# Designing a minibinder against the strands and loops of BauB

The binder covered a patch of β-strands and connecting loops on the beta-alanine degradation protein BauB. This surface offered nonpolar side chains to pack against, backbone groups available for hydrogen bonding, and a few charged residues.

Target sequence: MHGRVGPRGGPMSGPQDRPKAVGTVQVDNERVIVTEWRFAPGAETGQHRHGFDYVVVPMTTGALRLQTPAGEVTSQLVAGQAYYRPAGVEHNVINAHEGECVFVEIEIKPAAGAAGAGGSQ

Starting design, a helical minibinder of 91 residues: NELSDEELLDEVARAVARNPELRELFAFFRERIREELRQQNPNQRQEIRDALVRLARAARESPDPREAEKAFAILMYLTGEYRRYRRLLRR

The predicted pose of the binder on its target:
Amino acid sequence: MHGRVGPRGGPMSGPQDRPKAVGTVQVDNERVIVTEWRFAPGAETGQHRHGFDYVVVPMTTGALRLQTPAGEVTSQLVAGQAYYRPAGVEHNVINAHEGECVFVEIEIKPAAGAAGAGGSQ
Amino acid sequence: NELSDEELLDEVARAVARNPELRELFAFFRERIREELRQQNPNQRQEIRDALVRLARAARESPDPREAEKAFAILMYLTGEYRRYRRLLRR
């Protein structure tokens, strides 16, 4: 009679109830969007793709778990050690640290018209 | 004594040489990987170096070619080249 194989059609990979990271926009102008991201332990951004190149400035030291199309990646944040990522990066970001994780994300918009302000020479 | 970035890139090139697809892919992306190693902070540079080591080991030691392919995909993610890499795989 049953032997219904285990729940293959149900929720598969893990808790769908992870807390959500809190993003607070600090700057949004024609050049940049600056957002503070604050993660309780285990919190996640949800899957997303970045529309702009961006810089991350960690405010805390800890570990992130990144669920990416290439597979899962563990990355270490070190407070004050900023890093750059190109537009098109796609992932879900999870705080794998047992404490709060905070970083500032600086999205860099393309210059209007590409050759406008900087191209006068 | 830890290999220099260039020595590590040479080691990976040798490790993938017997796999024509990975050889061509690595040759295609090598300059970009070198640039990322130079530009990133020490923590991010080390993550890229670790991925290079994993790729070399998988290419030399694993009987399952999917292990080297997985290691290459992670390397492409870390260097920001994953989407371009996926497009090239469709041959």

Every structure and every effect on binding described here came from computation, not experiment. Each candidate made one mutation in the working design, meaning the best binder so far, and was compared with it.

## Helix 4 and the target's nonpolar patch

Following Y77→Q, the binder was predicted to bind much more weakly. Y77, in helix 4, had rested against target L66, T68, V73 and V89, with a hydrogen bond to H91 and another from its own backbone to R85. The variant could not be placed reliably, but glutamine was probably a poor substitute for a ring with so many nonpolar neighbours.

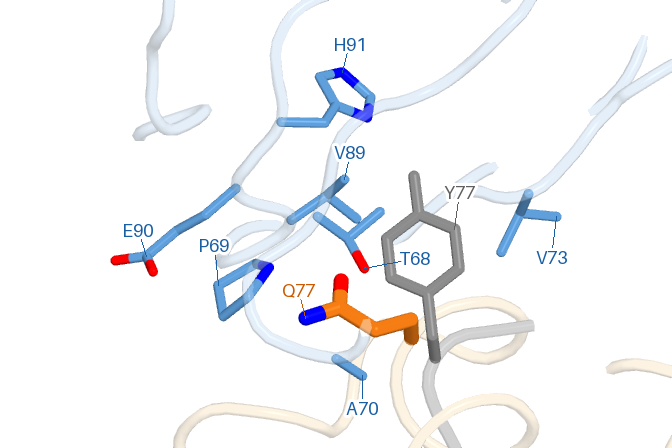
Y77→Q, with the old side chain in gray, the new one in orange, and target residues including T68, V73, V89 and H91 in blue. Dashes in these pictures mark polar contacts in a single prediction; the discussion ignores those that don't recur across predictions.

The I74→E candidate was weighed against the working design, and its predicted binding was worse. Isoleucine had packed against target A70, G71 and V73, whereas glutamate only grazed A70, E72 and V73. Binder L78 gained contact with target V73, apparently too little to offset putting a charge on a nonpolar spot.

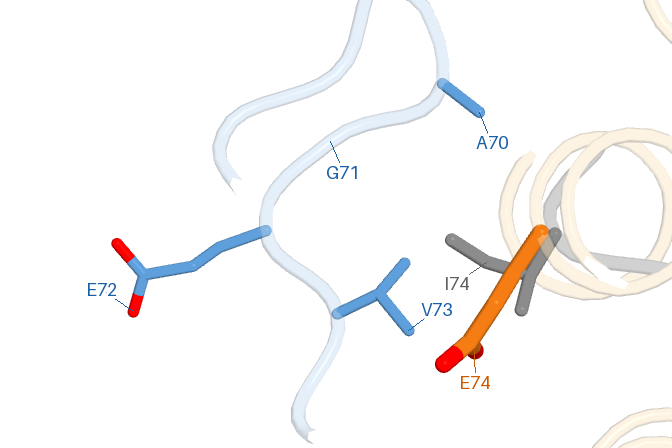
I74→E beside target A70, G71, E72 and V73.

A73→E was expected to leave the binder far less able to bind. Both side chains packed against target A70, so the contacts did not explain the loss.

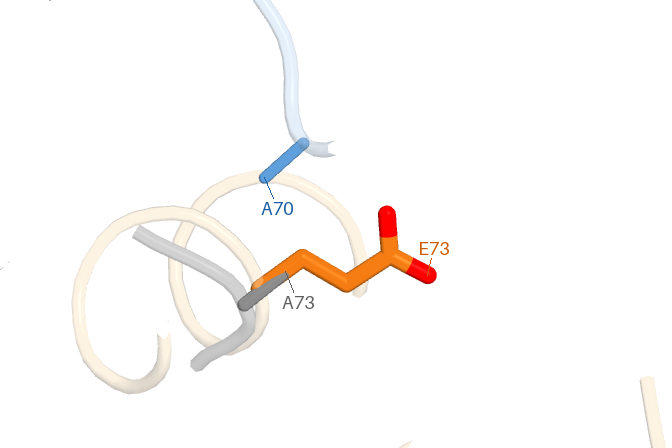
A73→E beside target A70.

## The binder's connecting loops

With N41→W, modelled binding became much weaker. From the loop before helix 3, asparagine had hydrogen-bonded to the target backbone at Q81 and A82. No dependable pose emerged for the variant; bulky tryptophan presumably could not reproduce the bonds of a small amide.

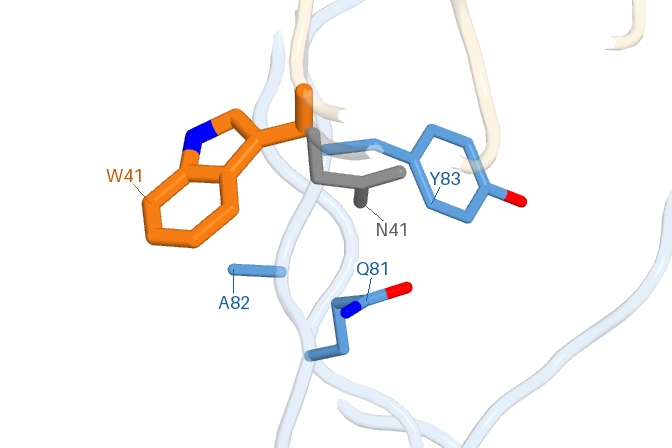
N41→W with target Q81, A82 and Y83.

G80→K was judged far worse than the working design in predicted binding. G80, in the loop after helix 4, had only brushed target P86, and the variant's placement was uncertain. The loop may have needed glycine's small size or its unusual backbone freedom.

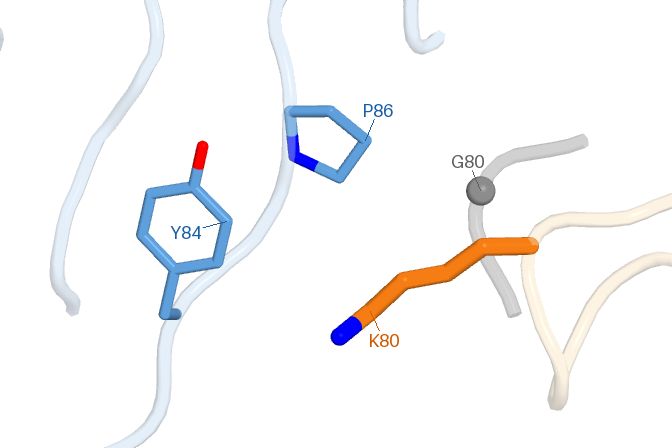
G80→K near target Y84 and P86.

## Around target Y83, R85 and P86

L78→Y was predicted to make the binder far better able to bind, and this candidate became the working design. Leucine, in helix 4, had scarcely reached target V73 and R85, whereas tyrosine packed against R85. Aromatic rings lie well against arginine's flat guanidinium group, a plausible source of the gain.

Other contacts shifted too. Binder E36 met target P86, binder Q44 gained a hydrogen bond to target S75, and binder N43 traded its bond to the target's Q76 backbone for one to Q81. Binder Y77 gave up packing on target V73 and its backbone bond to R85.

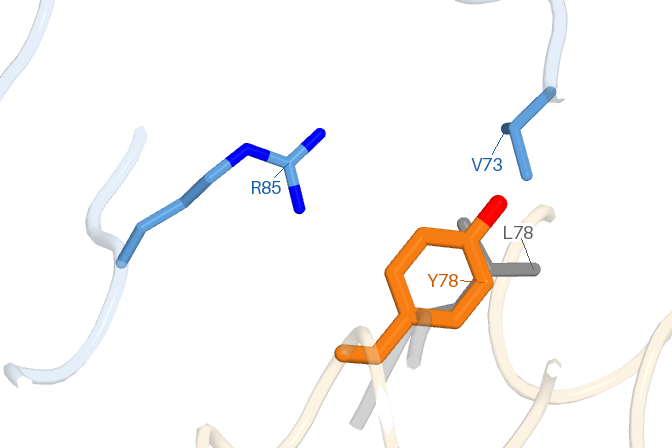
L78→Y with target V73 and R85.

After Q44→A, the binder was predicted to bind more strongly, and the mutation was carried forward alongside Y78. Glutamine, in helix 3, had hydrogen-bonded to target S75 and R85 and packed against Y83; alanine kept only the packing. Binder Q39 took over from Q40 in bonding to the target's Y84 backbone. Binder N41 gained a bond to the target's Q81 backbone and packing against A82, while binder N43 lost its bond to Q81. The smaller side chain may have let the neighbouring loop settle better, outweighing the hydrogen bonds surrendered.

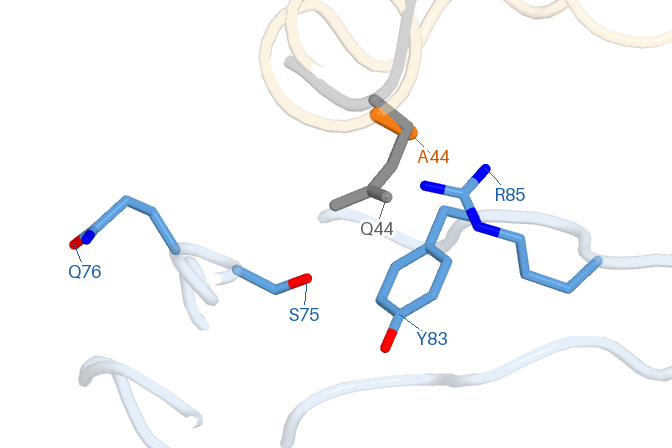
Q44→A among target S75, Q76, Y83 and R85.

Set against this new working design, R32→H had far worse computed binding. R32, in helix 2, had made only glancing contact with target P86, and the variant gave no trustworthy pose, leaving the loss unexplained.

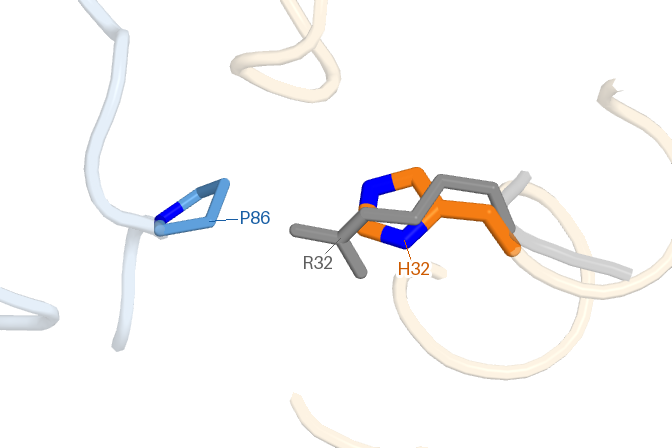
R32→H near target P86, with the variant laid onto the earlier design's pose.

Y78→E was expected to leave the binder much less able to bind. Glutamate merely skimmed target V73 and R85, although its charge might have seemed a good match for arginine. Binder E36 lost its packing on target P86, and the contacts of binder Q39, Q40, N41 and N43 rearranged. The result suggested that this position needed a broad packing surface more than an opposite charge.

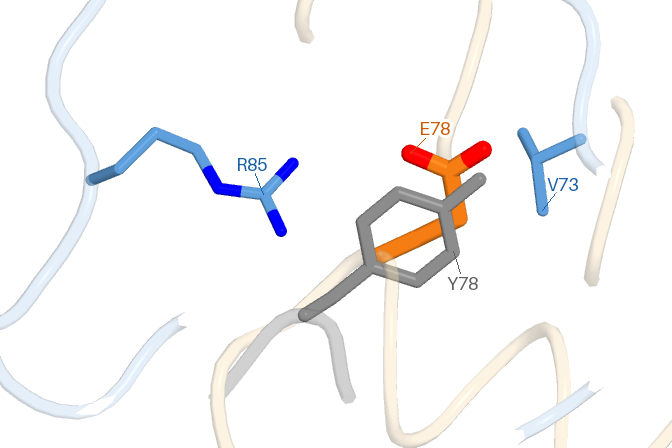
Y78→E with target V73 and R85.

Following the reversion Y78→L, predicted binding was much weaker. Leucine again hardly reached target V73 and R85. Binder E36 lost its packing on target P86, binder Q39 its bond to target Y84, and binder E47 its salt bridge to target R85. Contacts gained between binder E47 and the target's Q76 backbone, and between binder Y77 and target V73, did not compensate. Tyrosine's advantage therefore held with A44 present.

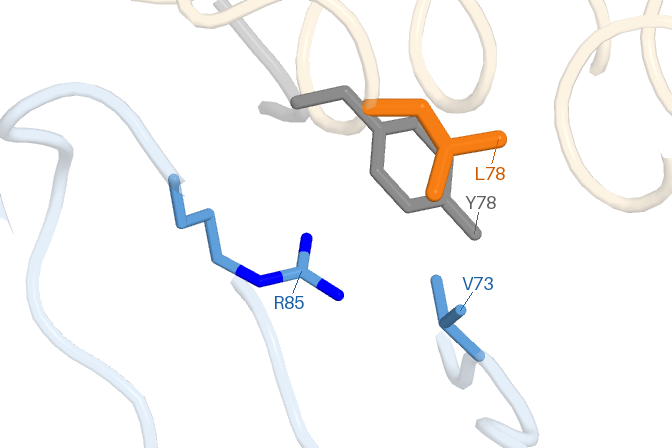
Y78→L with target V73 and R85.

## Helices 3, 4 and 5 against the target's strands

The Y77→P candidate was judged far worse in modelled binding. In the working design, tyrosine packed against target T68, V89 and H91 and hydrogen-bonded to H91. The variant had no reliable pose. Proline can disrupt a helix, but since glutamine had also fared badly, loss of the aromatic side chain was the likelier shared cause.

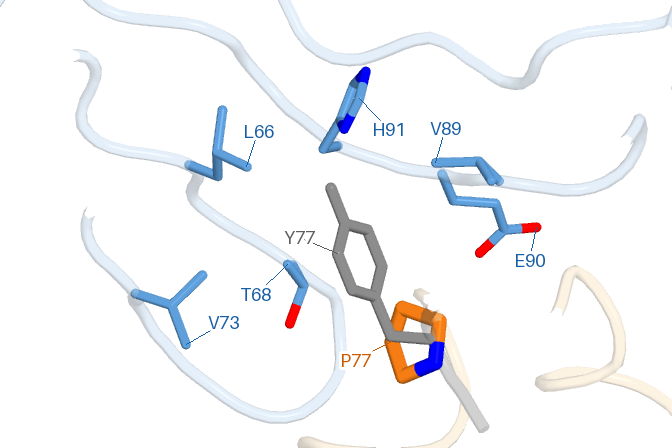
Y77→P among target residues including T68, V73, V89 and H91.

E47→R was predicted to leave the binder far less able to bind. From helix 3, glutamate had packed against and hydrogen-bonded to target S75 while forming a salt bridge with R85. The variant could not be positioned with confidence, but a longer, positive side chain would probably have turned that attraction into repulsion.

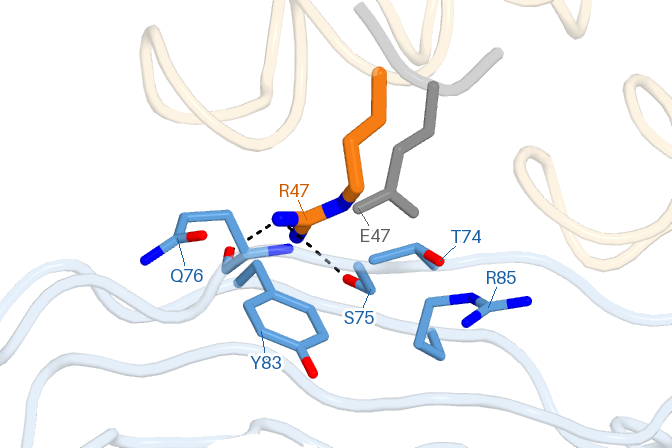
E47→R near target S75, Q76, Y83 and R85.

After R83→I, computed binding fell steeply. Binder R83, in helix 5, had formed a salt bridge with target E90 despite lying near the like charge of target R49. The variant's pose was unresolved, though nonpolar isoleucine could not have kept the bridge.

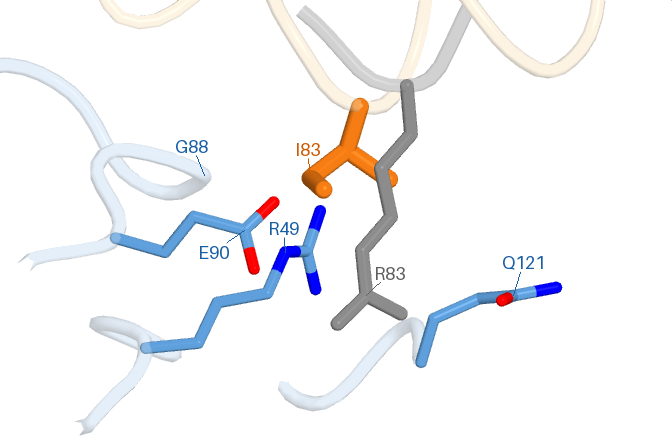
R83→I near target R49, G88 and E90, with the variant laid onto the earlier design's pose.

When R83→D was compared with the working design, its predicted binding was far worse. Aspartate might have paired with target R49, but it made no lasting contact with the target, and binder N41 lost its packing on target A82. Together, the two substitutions suggested that reaching target E90 mattered more than relieving repulsion from R49.

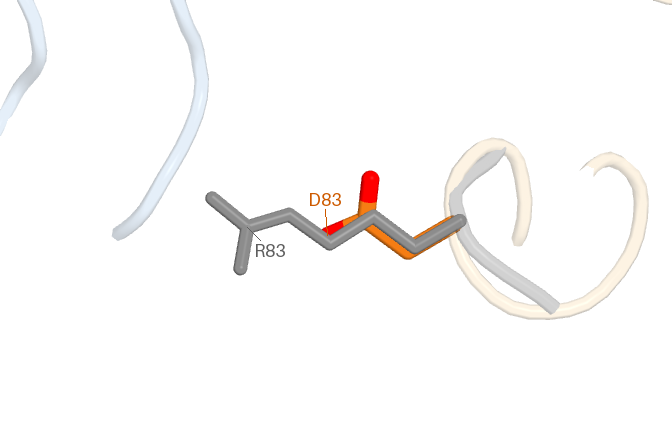
R83→D, with the old binder laid onto the new pose and no target residue close enough to be drawn.

## Binder loops along target Y84 to V89

Q39→S was expected to make the binder less able to bind. This loop glutamine had hydrogen-bonded to the backbone of target Y84, which serine only brushed, probably being too short. Binder E47 gained a bond to the target's Q76 backbone and binder Y77 packed against target L66, without making up the difference.

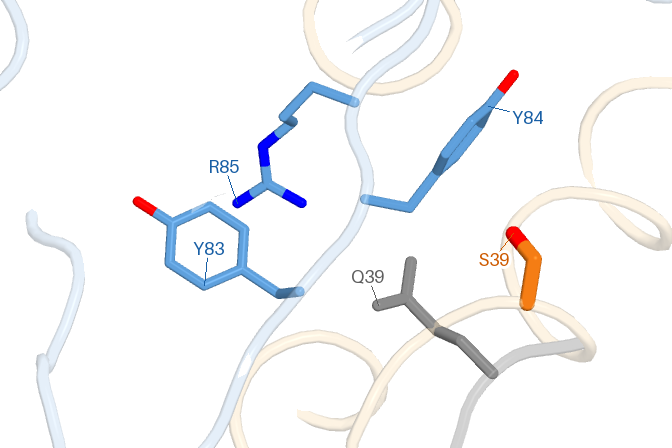
Q39→S beside target Y83, Y84 and R85.

With G80→P, the binder was predicted to bind much more weakly. Glycine had lain lightly along target P86, A87, G88 and V89, and the variant yielded no convincing pose. That both flexible lysine and rigid proline fared badly pointed to a shortage of room, or to a turn best made by glycine.

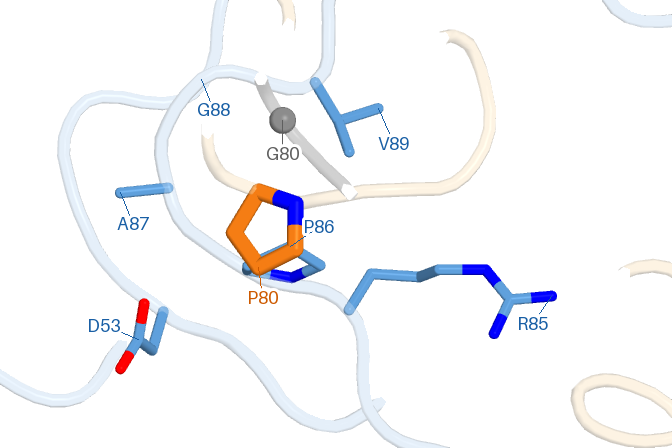
G80→P near target residues including P86, A87, G88 and V89, with the variant laid onto the earlier design's pose.

The Q39→M candidate came out far worse than the working design in computed binding. Methionine has roughly glutamine's length but no amide, and it barely met target Y84. As with serine, the missing backbone hydrogen bond was a likely cost, although the contacts did not show why methionine lost more.

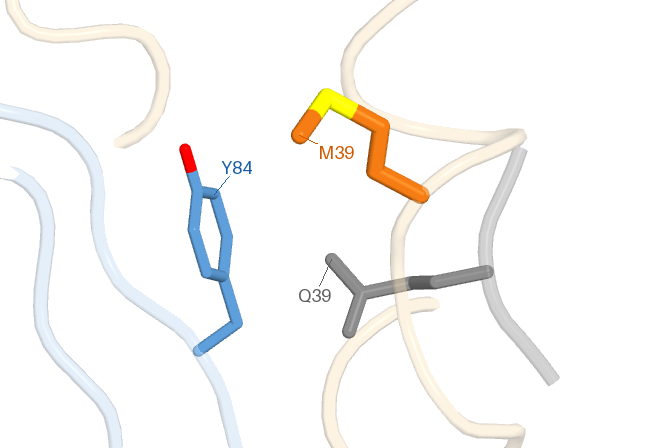
Q39→M beside target Y84, with the old binder laid onto the new pose.

## The whole interface

The best design carried Q44→A/L78→Y. Its predicted binding was far better than the starting design's, and its interface was modelled with confidence.

Final sequence: NELSDEELLDEVARAVARNPELRELFAFFRERIREELRQQNPNARQEIRDALVRLARAARESPDPREAEKAFAILMYYTGEYRRYRRLLRR

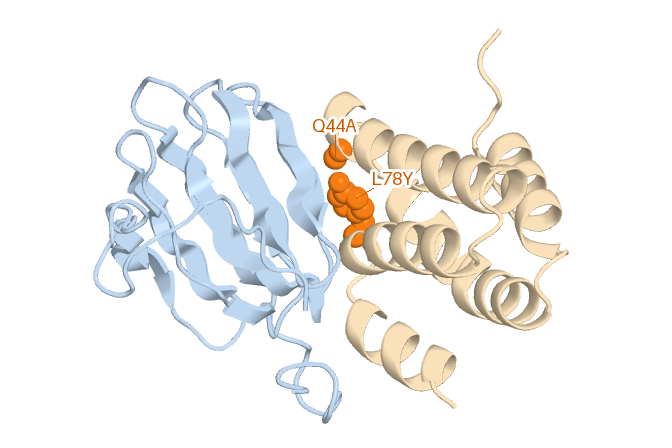
The final complex, with the target in pale blue, the binder in pale orange and the side chains changed by Q44→A/L78→Y as orange spheres.

The predictions favored a helix 4 that presented nonpolar and aromatic side chains: small A73 against target A70, hydrophobic I74 against target A70, G71 and V73, Y77 against target T68, V89 and H91, and Y78 against target R85. They also favored amides at binder positions 39 and 41 to hydrogen-bond with the target backbone, a small alanine at 44 against target Y83, and glycine at 80. Two salt bridges completed the pattern, from binder E47 to target R85 and from binder R83 to target E90.

They disfavored glutamate at binder positions 73, 74 and 78, removal of either helix 4 tyrosine, replacement of the amides at 39 and 41, and loss of either salt bridge. They also argued for keeping binder R32 and G80, where contact with the target was light but every substitution tried was costly.